The target is thioredoxin from Alteribacillus.

Target sequence: MENETSILLFSKEENLYEEKPYYQALLHLNKQCGNEEMNIKIVSANNNDLVKYLGIKTFPSLYVMEGKNMQSVYEGEADSFNIETFLKKNIRCEKGKEMND

Starting antibody Fv, with heavy (H:) and light (L:) chains each numbered sequentially: VH: QVQLVQSGAEVKKPGASVKVSCRASGYTFLLYLISWVRQAPGQGLEWMGWISPLEGNTDYSQKLQGRVTMTTDTSTNTVYMELRTLQSDDTAVYYCARLYATEERGYDWYEITVWGQGTTVTVSS VL: DVVMTQSPLSLPVTLGQPASISCRSSQSLVSSNGITLLNWFQQGPGQSPRRLIYKASNRASGVPDRFSGSGSGTDFTLKISRVEAEDVGVYYCMQNLQSPWTFGGGTKVEIK

Predicted complex (target, then binder):
């Protein structure tokens, strides 16, 4: 429970078109990570206490969390391949648990 | 918890249009497609099509092509289905349903995972 | 369009006894990569449908293990090993292999 992986995308609502590669990468990750929902949350840039507390200055920013601990951050180019590569390195997902044979 | 909450019942005359809303909560709206399915009184289920909130693209049942339009509002996590030129046989309960995109062995497909509560649309003179 | 045919249309059952519902498709529901795209939904009285089985035999989360799906190609079966009062409703098969997605006509399960 405390070690559950979660993914936070810090996003500006008005920039969704420019941020689309981040969403596309997250969609692809969600598709590949079995029947359980990934813990993926979109955090708005506007008036959000978490943005202020963490001092988030770059939007979009993609954070991988283990429980409450920040593990890694992606703030690079809006390129879905590079974002997927980041996610694959930092997220462990297994498609279903039917592989016990 | 994942929820799809639809707008209230509608009574329409033949030739009119209806626009049904489906508000999503409890999940990341842009990461799932929404499908619409209807059920005429005493009848089975009929697939109407789907929309991707992220991409804005749609796939409509050929039977309804030209009469149906699906749109989204990402600021309110809401999908709309509009059916135009209503006839009496469009009387039905209209459901929205969340689609889960999945992949296995290089094949991609969508599965219906969560249904809204339904919206009764009655078309009568 | 893929035609989905269910039988029986009505299935009165005794509590605690097994029930079996058949679904037949007009063409194979197996994808090019060997995935069978057949689903079962349950719709209780006055309720929305809910997901029961996907990929012919996989139970959705929260579905009791008394429900099982089987079959491949064009012939599919949903079984309830011991019917309970809450199982009353209409059961639908659906193919999601190709557009338009199509449903069977439904099987109404009733307690006699």
């Amino acid at each position: 429970m405390e070690n559950e992986t979660s993914i936070l995308l810090f996003s500006k609502e008005e920039n969704l078109y420019e941020e689309k590669p981040y969403y596309q990468a997250l969609l692809h990750l969600n598709k590949q990570c079995g029947n359980e929902e990934m813990n993926i949350k979109i955090v708005s840039a506007n008036n959000n206490d978490l943005v202020k507390y963490l001092g988030i200055k770059t939007f979009p920013s993609l954070y991988v969390m283990e429980g409450k601990n920040m593990q890694s951050v992606y703030e690079g180019e809006a390129d879905s391949f590079n974002i997927e590569t980041f996610l694959k390195k930092n997220i462990r997902c297994e498609k279903g648990k039917e592989m016990n044979d | 918890q994942v929820q799809l909450v639809q707008s209230g019942a509608e009574v329409k005359k033949p030739g009119a249009s209806v626009k049904v809303s489906c508000r999503a909560s409890g999940y990341t709206f842009l990461l799932y497609l929404i499908s619409w399915v209807r059920q005429a009184p005493g009848q089975g289920l009929e697939w109407m099509g789907w929309i991707s909130p992220l991409e804005g693209n749609t796939d409509y049942s050929q039977k309804l092509q030209g009469r149906v339009t699906m749109t989204t509002d990402t600021s309110t996590n809401t999908v709309y289905m509009e059916l135009r030129t209503l006839q009496s046989d469009d009387t039905a309960v209209y459901y929205c349903a969340r689609l889960y995109a999945t992949e296995e062995r290089g094949y991609d497909w969508y599965e219906i995972t969560v249904w809204g509560q339904g919206t009764t649309v009655t078309v009568s003179s | 369009d893929v035609v989905m045919t269910q039988s029986p249309l009505s299935l009165p059952v005794t509590l605690g006894q097994p029930a079996s519902i058949s679904c037949r498709s007009s063409q194979s529901l197996v994808s090019s990569n060997g995935i069978t795209l057949l689903n079962w939904f349950q719709q209780g009285p006055g309720q929305s449908p809910r997901r029961l089985i996907y990929k012919a035999s996989n139970r959705a989360s929260g579905v009791p293990d008394r429900f099982s799906g089987s079959g491949s190609g064009t012939d599919f079966t949903l079984k309830i090993s011991r019917v309970e009062a809450e199982d009353v409703g209409v059961y639908y098969c659906m193919q999601n292999l190709q557009s338009p997605w199509t449903f069977g006509g439904g099987t109404k399960v009733e307690i006699k």

All structures and changes in binding described here come from a computational model that judges predicted interfaces, and none has been measured.

The first mutant carries H:Y100L in CDR-H3 and is predicted to improve binding over the starting design. H:Tyr100 lies against Gly34 in a target loop and hydrogen-bonds to its backbone. Leucine gives up that bond and only grazes the target's Asn30 and Gly34. The contacts do not explain the gain, though a smaller nonpolar side chain may be easier to accommodate beside this loop. The mutant becomes the reference, the best design so far, on which further changes are made and against which they are judged.

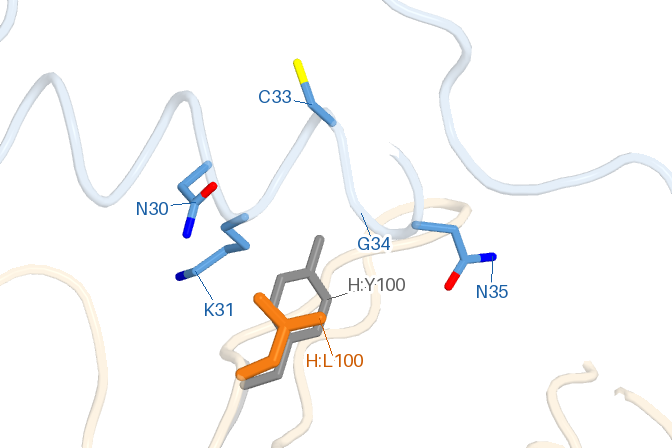
H:Y100L near Asn30, Gly34 and Asn35, with the old side chain in gray, the new one in orange and target residues in blue. Throughout, dashed lines are the polar contacts of just the one model drawn; the discussion ignores those that don't recur across predictions.

H:Y32K, in CDR-H1, is predicted to impair binding severely. H:Tyr32 hydrogen-bonds to Asn30 on a target helix, whereas the lysine mutant cannot be placed on the target with confidence, so its contacts are unknown. A flexible, charged chain is probably a poor substitute for a rigid ring that holds a hydroxyl in position. The tyrosine stays.

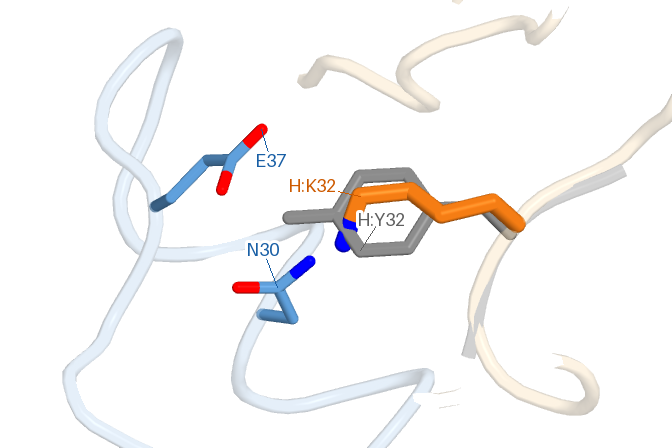
H:Y32K with the target's Asn30 and Glu37.

With H:T28I, also in CDR-H1, the model predicts improved binding. H:Thr28 hydrogen-bonds to the backbone of the target's Ile40 and rests against Ile42, both on a strand. Isoleucine loses the bond but packs against both residues, and nearby H:Leu31 gains contact with the target's Tyr23. Hydrophobic packing here seems to be worth more than the hydrogen bond. The gain comes even though H:Arg98 loses its salt bridge to the target's Glu37 and L:Tyr54 its contact with Asn35. H:Ile28 joins H:Leu100 in the reference.

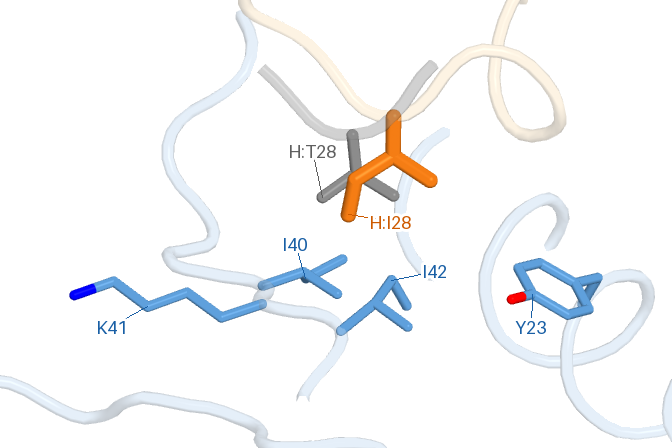
H:T28I beside the target's Tyr23, Ile40, Lys41 and Ile42.

Changing the same position again, H:I28D is predicted to impair binding greatly. Aspartate touches the target's Lys41 and Ile42 and hydrogen-bonds to the Ile42 backbone, but it leaves Ile40, and H:Leu31 no longer meets Tyr23. The likely cost is that of stripping water from a carboxylate on a hydrophobic patch, which the new bond does not repay. The reference keeps isoleucine.

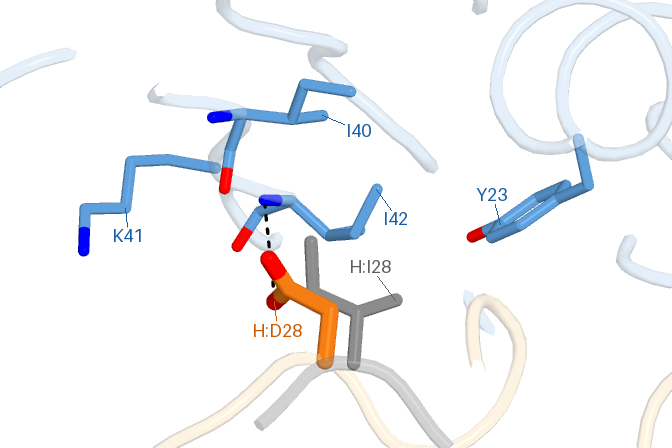
H:I28D with Tyr23 and the target strand from Ile40 to Ile42.

In CDR-H2, H:L54I is predicted to impair binding. H:Leu54 spreads across a helical face of the target made of Lys20, Tyr23, Gln24 and Leu27, while isoleucine reaches only Lys20 and Tyr23. The two side chains are isomers of similar hydrophobicity, so shape is the probable cause: leucine branches farther from the backbone, which appears to suit this surface. The change is dropped.

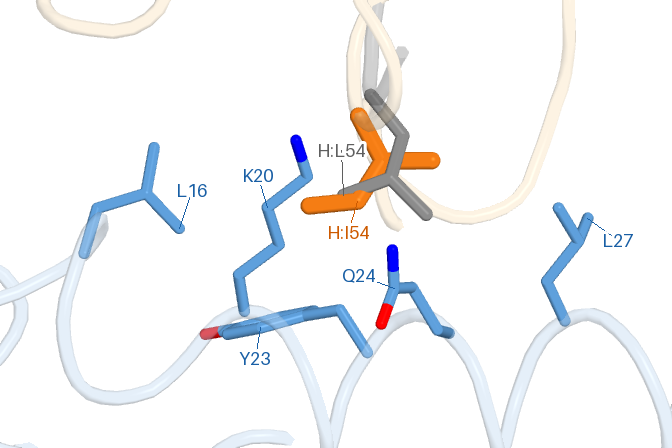
H:L54I facing the target's Lys20, Tyr23, Gln24 and Leu27.

A mutant combining H:L54A, H:D108W and L:K55N is predicted to impair binding by a wide margin. In the reference, H:Leu54 covers the helical face, H:Asp108 in CDR-H3 forms a salt bridge with the target's Lys31, and L:Lys55 in CDR-L2 has no consistent target contact. The model finds no reliable binding arrangement for the mutant. Alanine removes most of a packing side chain and tryptophan removes a complementary charge, so either could be costly, but the three effects cannot be separated. None of the changes is kept.

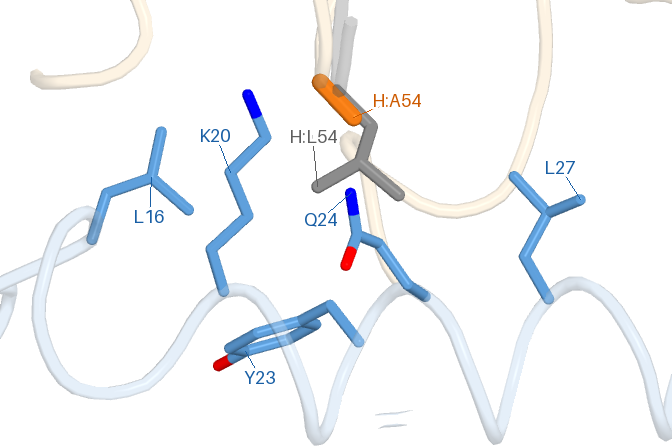
H:L54A near the target's Lys20, Tyr23, Gln24 and Leu27, with the mutant laid onto the reference's pose.

Together, H:I28V, H:L33F and H:D108E are predicted to improve binding. H:Val28 preserves the packing on the target's Ile40 and Ile42. H:Phe33, in CDR-H1, lightly brushes Leu27, where H:Leu33 made no lasting contact. H:Glu108 retains the salt bridge to Lys31 and, being one methylene longer than aspartate, also packs against that lysine.

Polar contacts appear elsewhere too. The H:Leu31 backbone hydrogen-bonds to the target's Asn30, H:Tyr32 hydrogen-bonds to Glu37, and H:Arg98 recovers its salt bridge to Glu37. This suggests that the whole interface settles into a better fit, although no single change can be credited. All three pass into the reference.

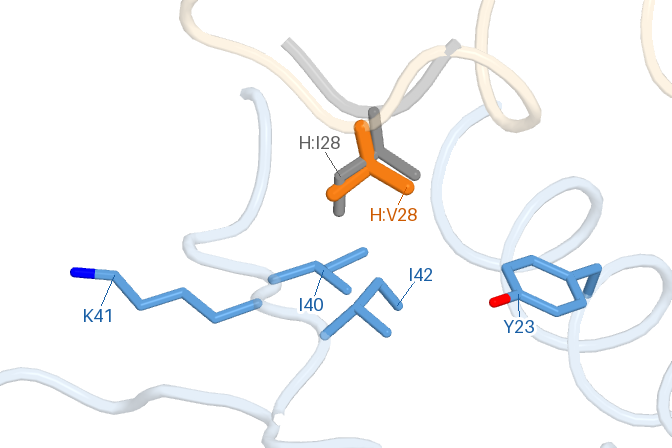
H:I28V next to the target's Tyr23, Ile40, Lys41 and Ile42.

For the combination of H:F33H, H:L54F and H:R98E, the prediction is heavily impaired binding. The reference has H:Phe33 at the edge of the target's Leu27, H:Leu54 on the helical face and H:Arg98 of CDR-H3 paired with Glu37, while the mutant's placement is too uncertain to assign contacts. Glutamate at H:98 may repel Glu37, phenylalanine may crowd the helix, and histidine brings polarity next to a leucine. Which of these matters is unresolved, and the reference stands.

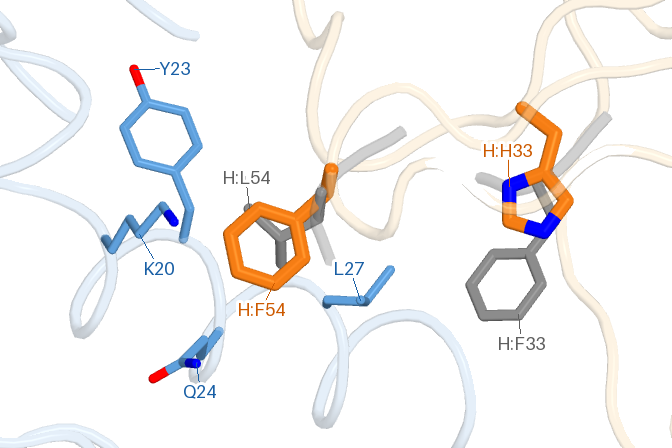
H:L54F and H:F33H with the target's Lys20, Tyr23, Gln24 and Leu27.

When H:V28D, H:E103Y and L:Y54H are made together, binding is predicted to be strongly impaired. Before the changes, H:Val28 packs on the target's Ile40 and Ile42, H:Glu103 in CDR-H3 lies against Lys31 and shares a backbone-to-backbone hydrogen bond with it, and the framework residue L:Tyr54 rests on Asn35. Afterward, no dependable model of the complex emerges. Aspartate at H:28 is a natural suspect given its earlier result alone, but the other two changes may contribute. The mutant is set aside.

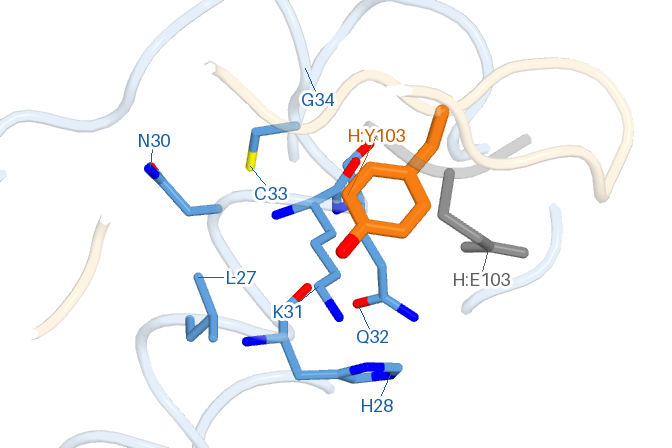
H:E103Y near the target's Asn30, Lys31 and Gln32, with the mutant superimposed on the reference's pose.

H:L100G is predicted to impair binding sharply. In the current reference H:Leu100 packs against the target's Gly34 and Asn35, and glycine holds no contact in its place. The losses spread: the H:Leu31 backbone no longer bonds to Asn30, H:Leu54 leaves Leu27, and the framework residue L:Arg51 loses its hydrogen bond to Asn35. Removing the side chain probably leaves a gap and may also loosen CDR-H3. Leucine is retained.

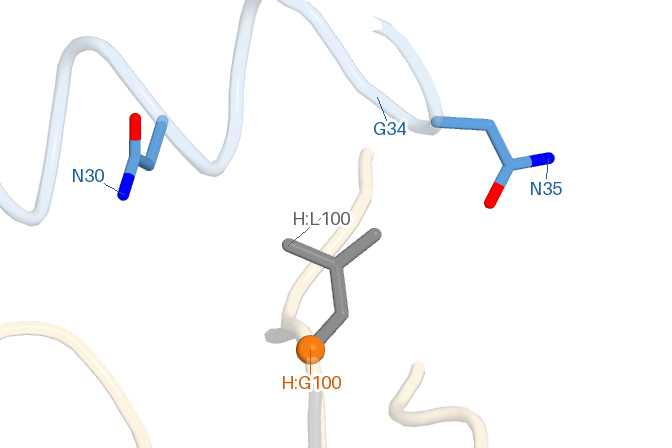
H:L100G beside the target's Asn30, Gly34 and Asn35.

The model predicts that H:Y32L greatly impairs binding. The hydrogen bond from H:Tyr32 to the target's Glu37 gives way to a glancing contact with Asn30. The H:Leu31 backbone bond to Asn30, the packing of H:Leu100 on Gly34 and a hydrogen bond from H:Glu111 to Asn35 also disappear. Since neither lysine nor leucine can stand in for it, the tyrosine plausibly supports its neighbors with its ring as well as offering a hydroxyl. It remains in the reference.

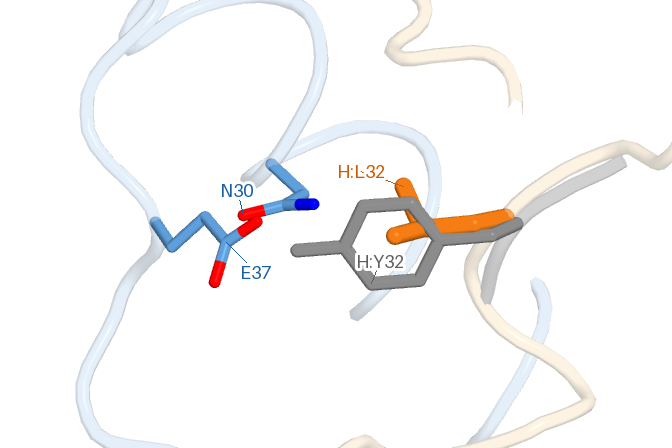
H:Y32L shown with the target's Asn30 and Glu37.

H:R98K is predicted to leave binding essentially unchanged. Lysine forms a salt bridge to the target's Glu37 just as arginine does, and the H:Leu31 backbone bond to Asn30 lapses without evident cost. Either positive side chain appears adequate here. With no gain, the reference keeps arginine.

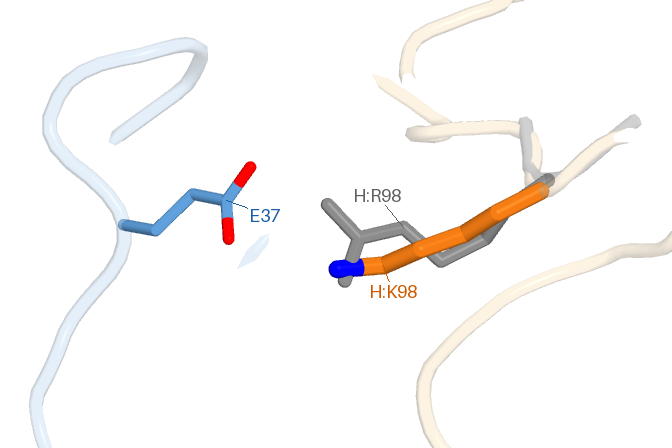
H:R98K opposite the target's Glu37.

Substantially impaired binding is the prediction for H:L100T. Threonine fails to maintain the leucine's packing on the target's Gly34 and Asn35. H:Thr102 picks up contact with Gly34, but the H:Leu31 backbone bond to Asn30 is lost. Taken with the tyrosine and glycine results, this suggests that H:100 needs enough reach to meet the loop and does best with moderate, nonpolar bulk. The change is not carried forward.

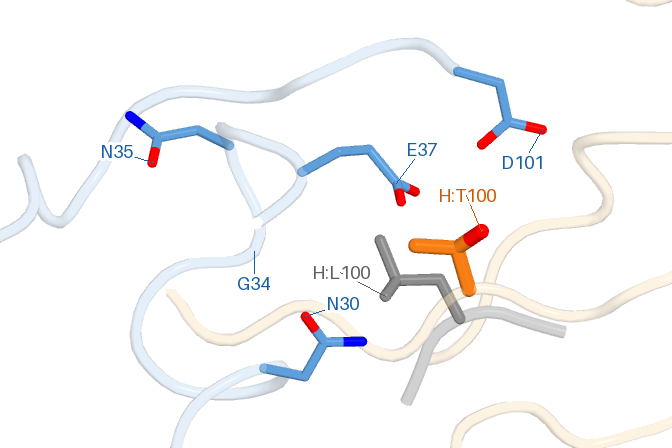
H:L100T near the target's Asn30, Gly34, Asn35 and Glu37.

With H:E108N, predicted binding stays about the same. Glutamate's salt bridge and packing against the target's Lys31 are replaced by a hydrogen bond to the same residue. A neutral polar partner therefore seems sufficient, perhaps because water weakens the advantage of a charge pair at a protein surface. H:Glu108 stays.

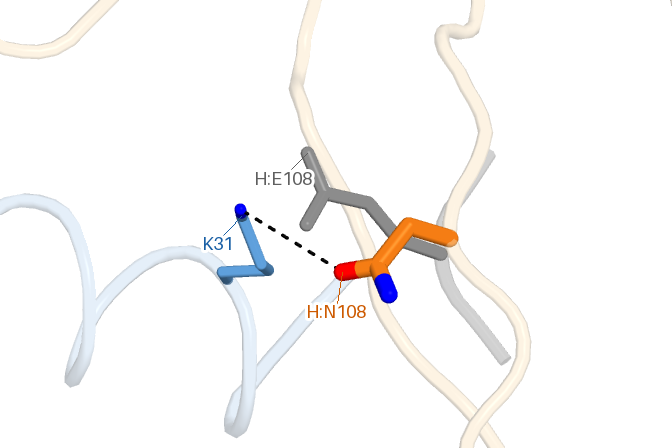
H:E108N with the target's Lys31.

H:T102L, in CDR-H3, makes no appreciable difference to predicted binding. Threonine only skims the target's Lys31 and Gly34, while leucine packs on Gly34 and Asn35, and H:Glu103 gains a hydrogen bond to Gln32. In exchange, H:Leu100 loses Gly34 and H:Tyr32 loses its bond to Glu37. The gains and losses appear to cancel, with the two leucines possibly competing for one small surface. The reference is unaltered.

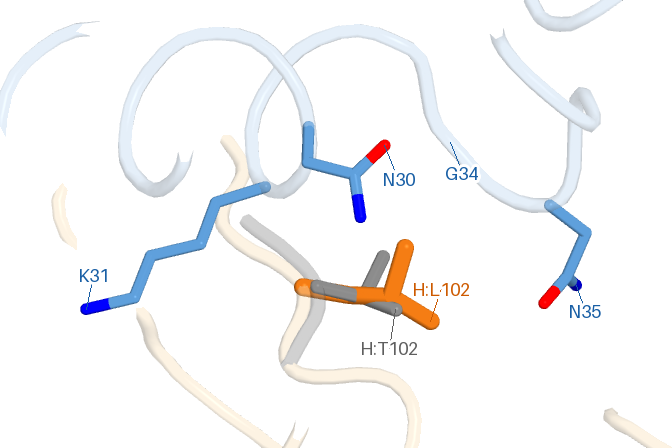
H:T102L alongside the target's Asn30, Lys31, Gly34 and Asn35.

H:V28L is predicted to impair binding. Leucine packs on the target's Ile40 and Ile42 as valine does, but H:Leu31 loses contact with Tyr23. That contact is present with isoleucine or valine at H:28 and absent with threonine, aspartate or leucine. A side chain that is both nonpolar and branched close to the backbone may seat CDR-H1 best. Valine is kept.

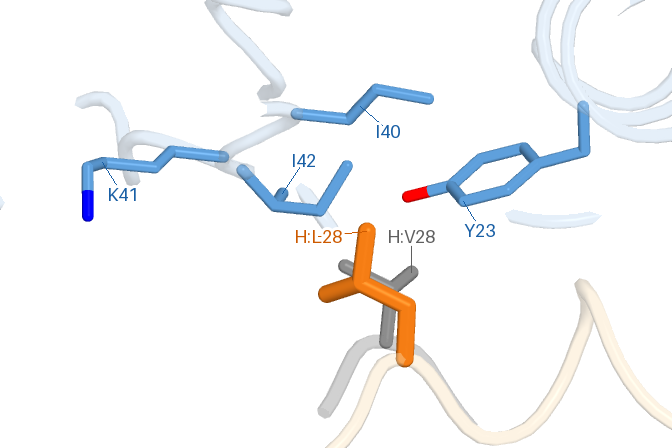
H:V28L with the target's Tyr23, Ile40, Lys41 and Ile42.

The best design overall differs from the start by H:T28V, H:L33F, H:Y100L and H:D108E, with the light chain unchanged. It is predicted to improve binding greatly over the starting antibody, and its interface is modelled with confidence.

Final sequence: VH: QVQLVQSGAEVKKPGASVKVSCRASGYVFLLYFISWVRQAPGQGLEWMGWISPLEGNTDYSQKLQGRVTMTTDTSTNTVYMELRTLQSDDTAVYYCARLLATEERGYEWYEITVWGQGTTVTVSS VL: DVVMTQSPLSLPVTLGQPASISCRSSQSLVSSNGITLLNWFQQGPGQSPRRLIYKASNRASGVPDRFSGSGSGTDFTLKISRVEAEDVGVYYCMQNLQSPWTFGGGTKVEIK

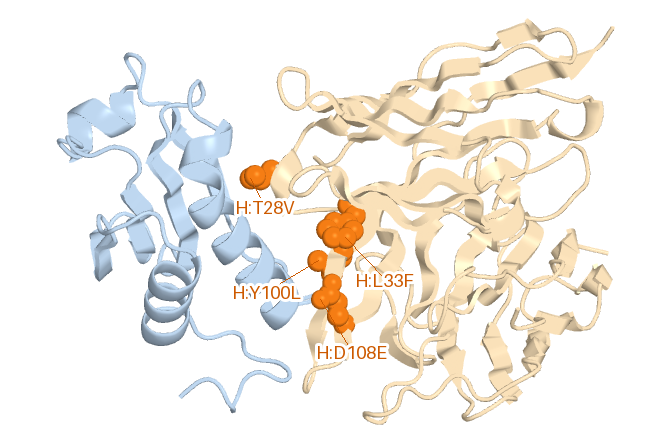
The whole final complex, with the target in pale blue, the antibody in pale orange and the side chains that differ from the start as orange spheres.

Against this target, the predictions favor well-shaped nonpolar side chains at three sites: valine or isoleucine at H:28 for the target's Ile40 and Ile42, leucine at H:54 for the helical face from Lys20 to Leu27, and leucine at H:100 for Gly34 and Asn35. H:Leu30 and H:Leu31 add packing around Tyr23, and H:Glu55 pairs with Lys20 and Gln24, though none of these three was varied. H:Phe33 belongs to the best design but was never tested alone.

Among the polar positions, the predictions favor tyrosine at H:32 near the target's Asn30 and Glu37. They accept arginine or lysine at H:98 opposite Glu37, and an acid or asparagine at H:108 opposite Lys31. They argue against aspartate or leucine at H:28, isoleucine at H:54, glycine or threonine at H:100, and lysine or leucine at H:32. At the nonpolar sites, predicted binding follows the fit of the side chain more closely than hydrophobicity alone or the presence of a hydrogen bond.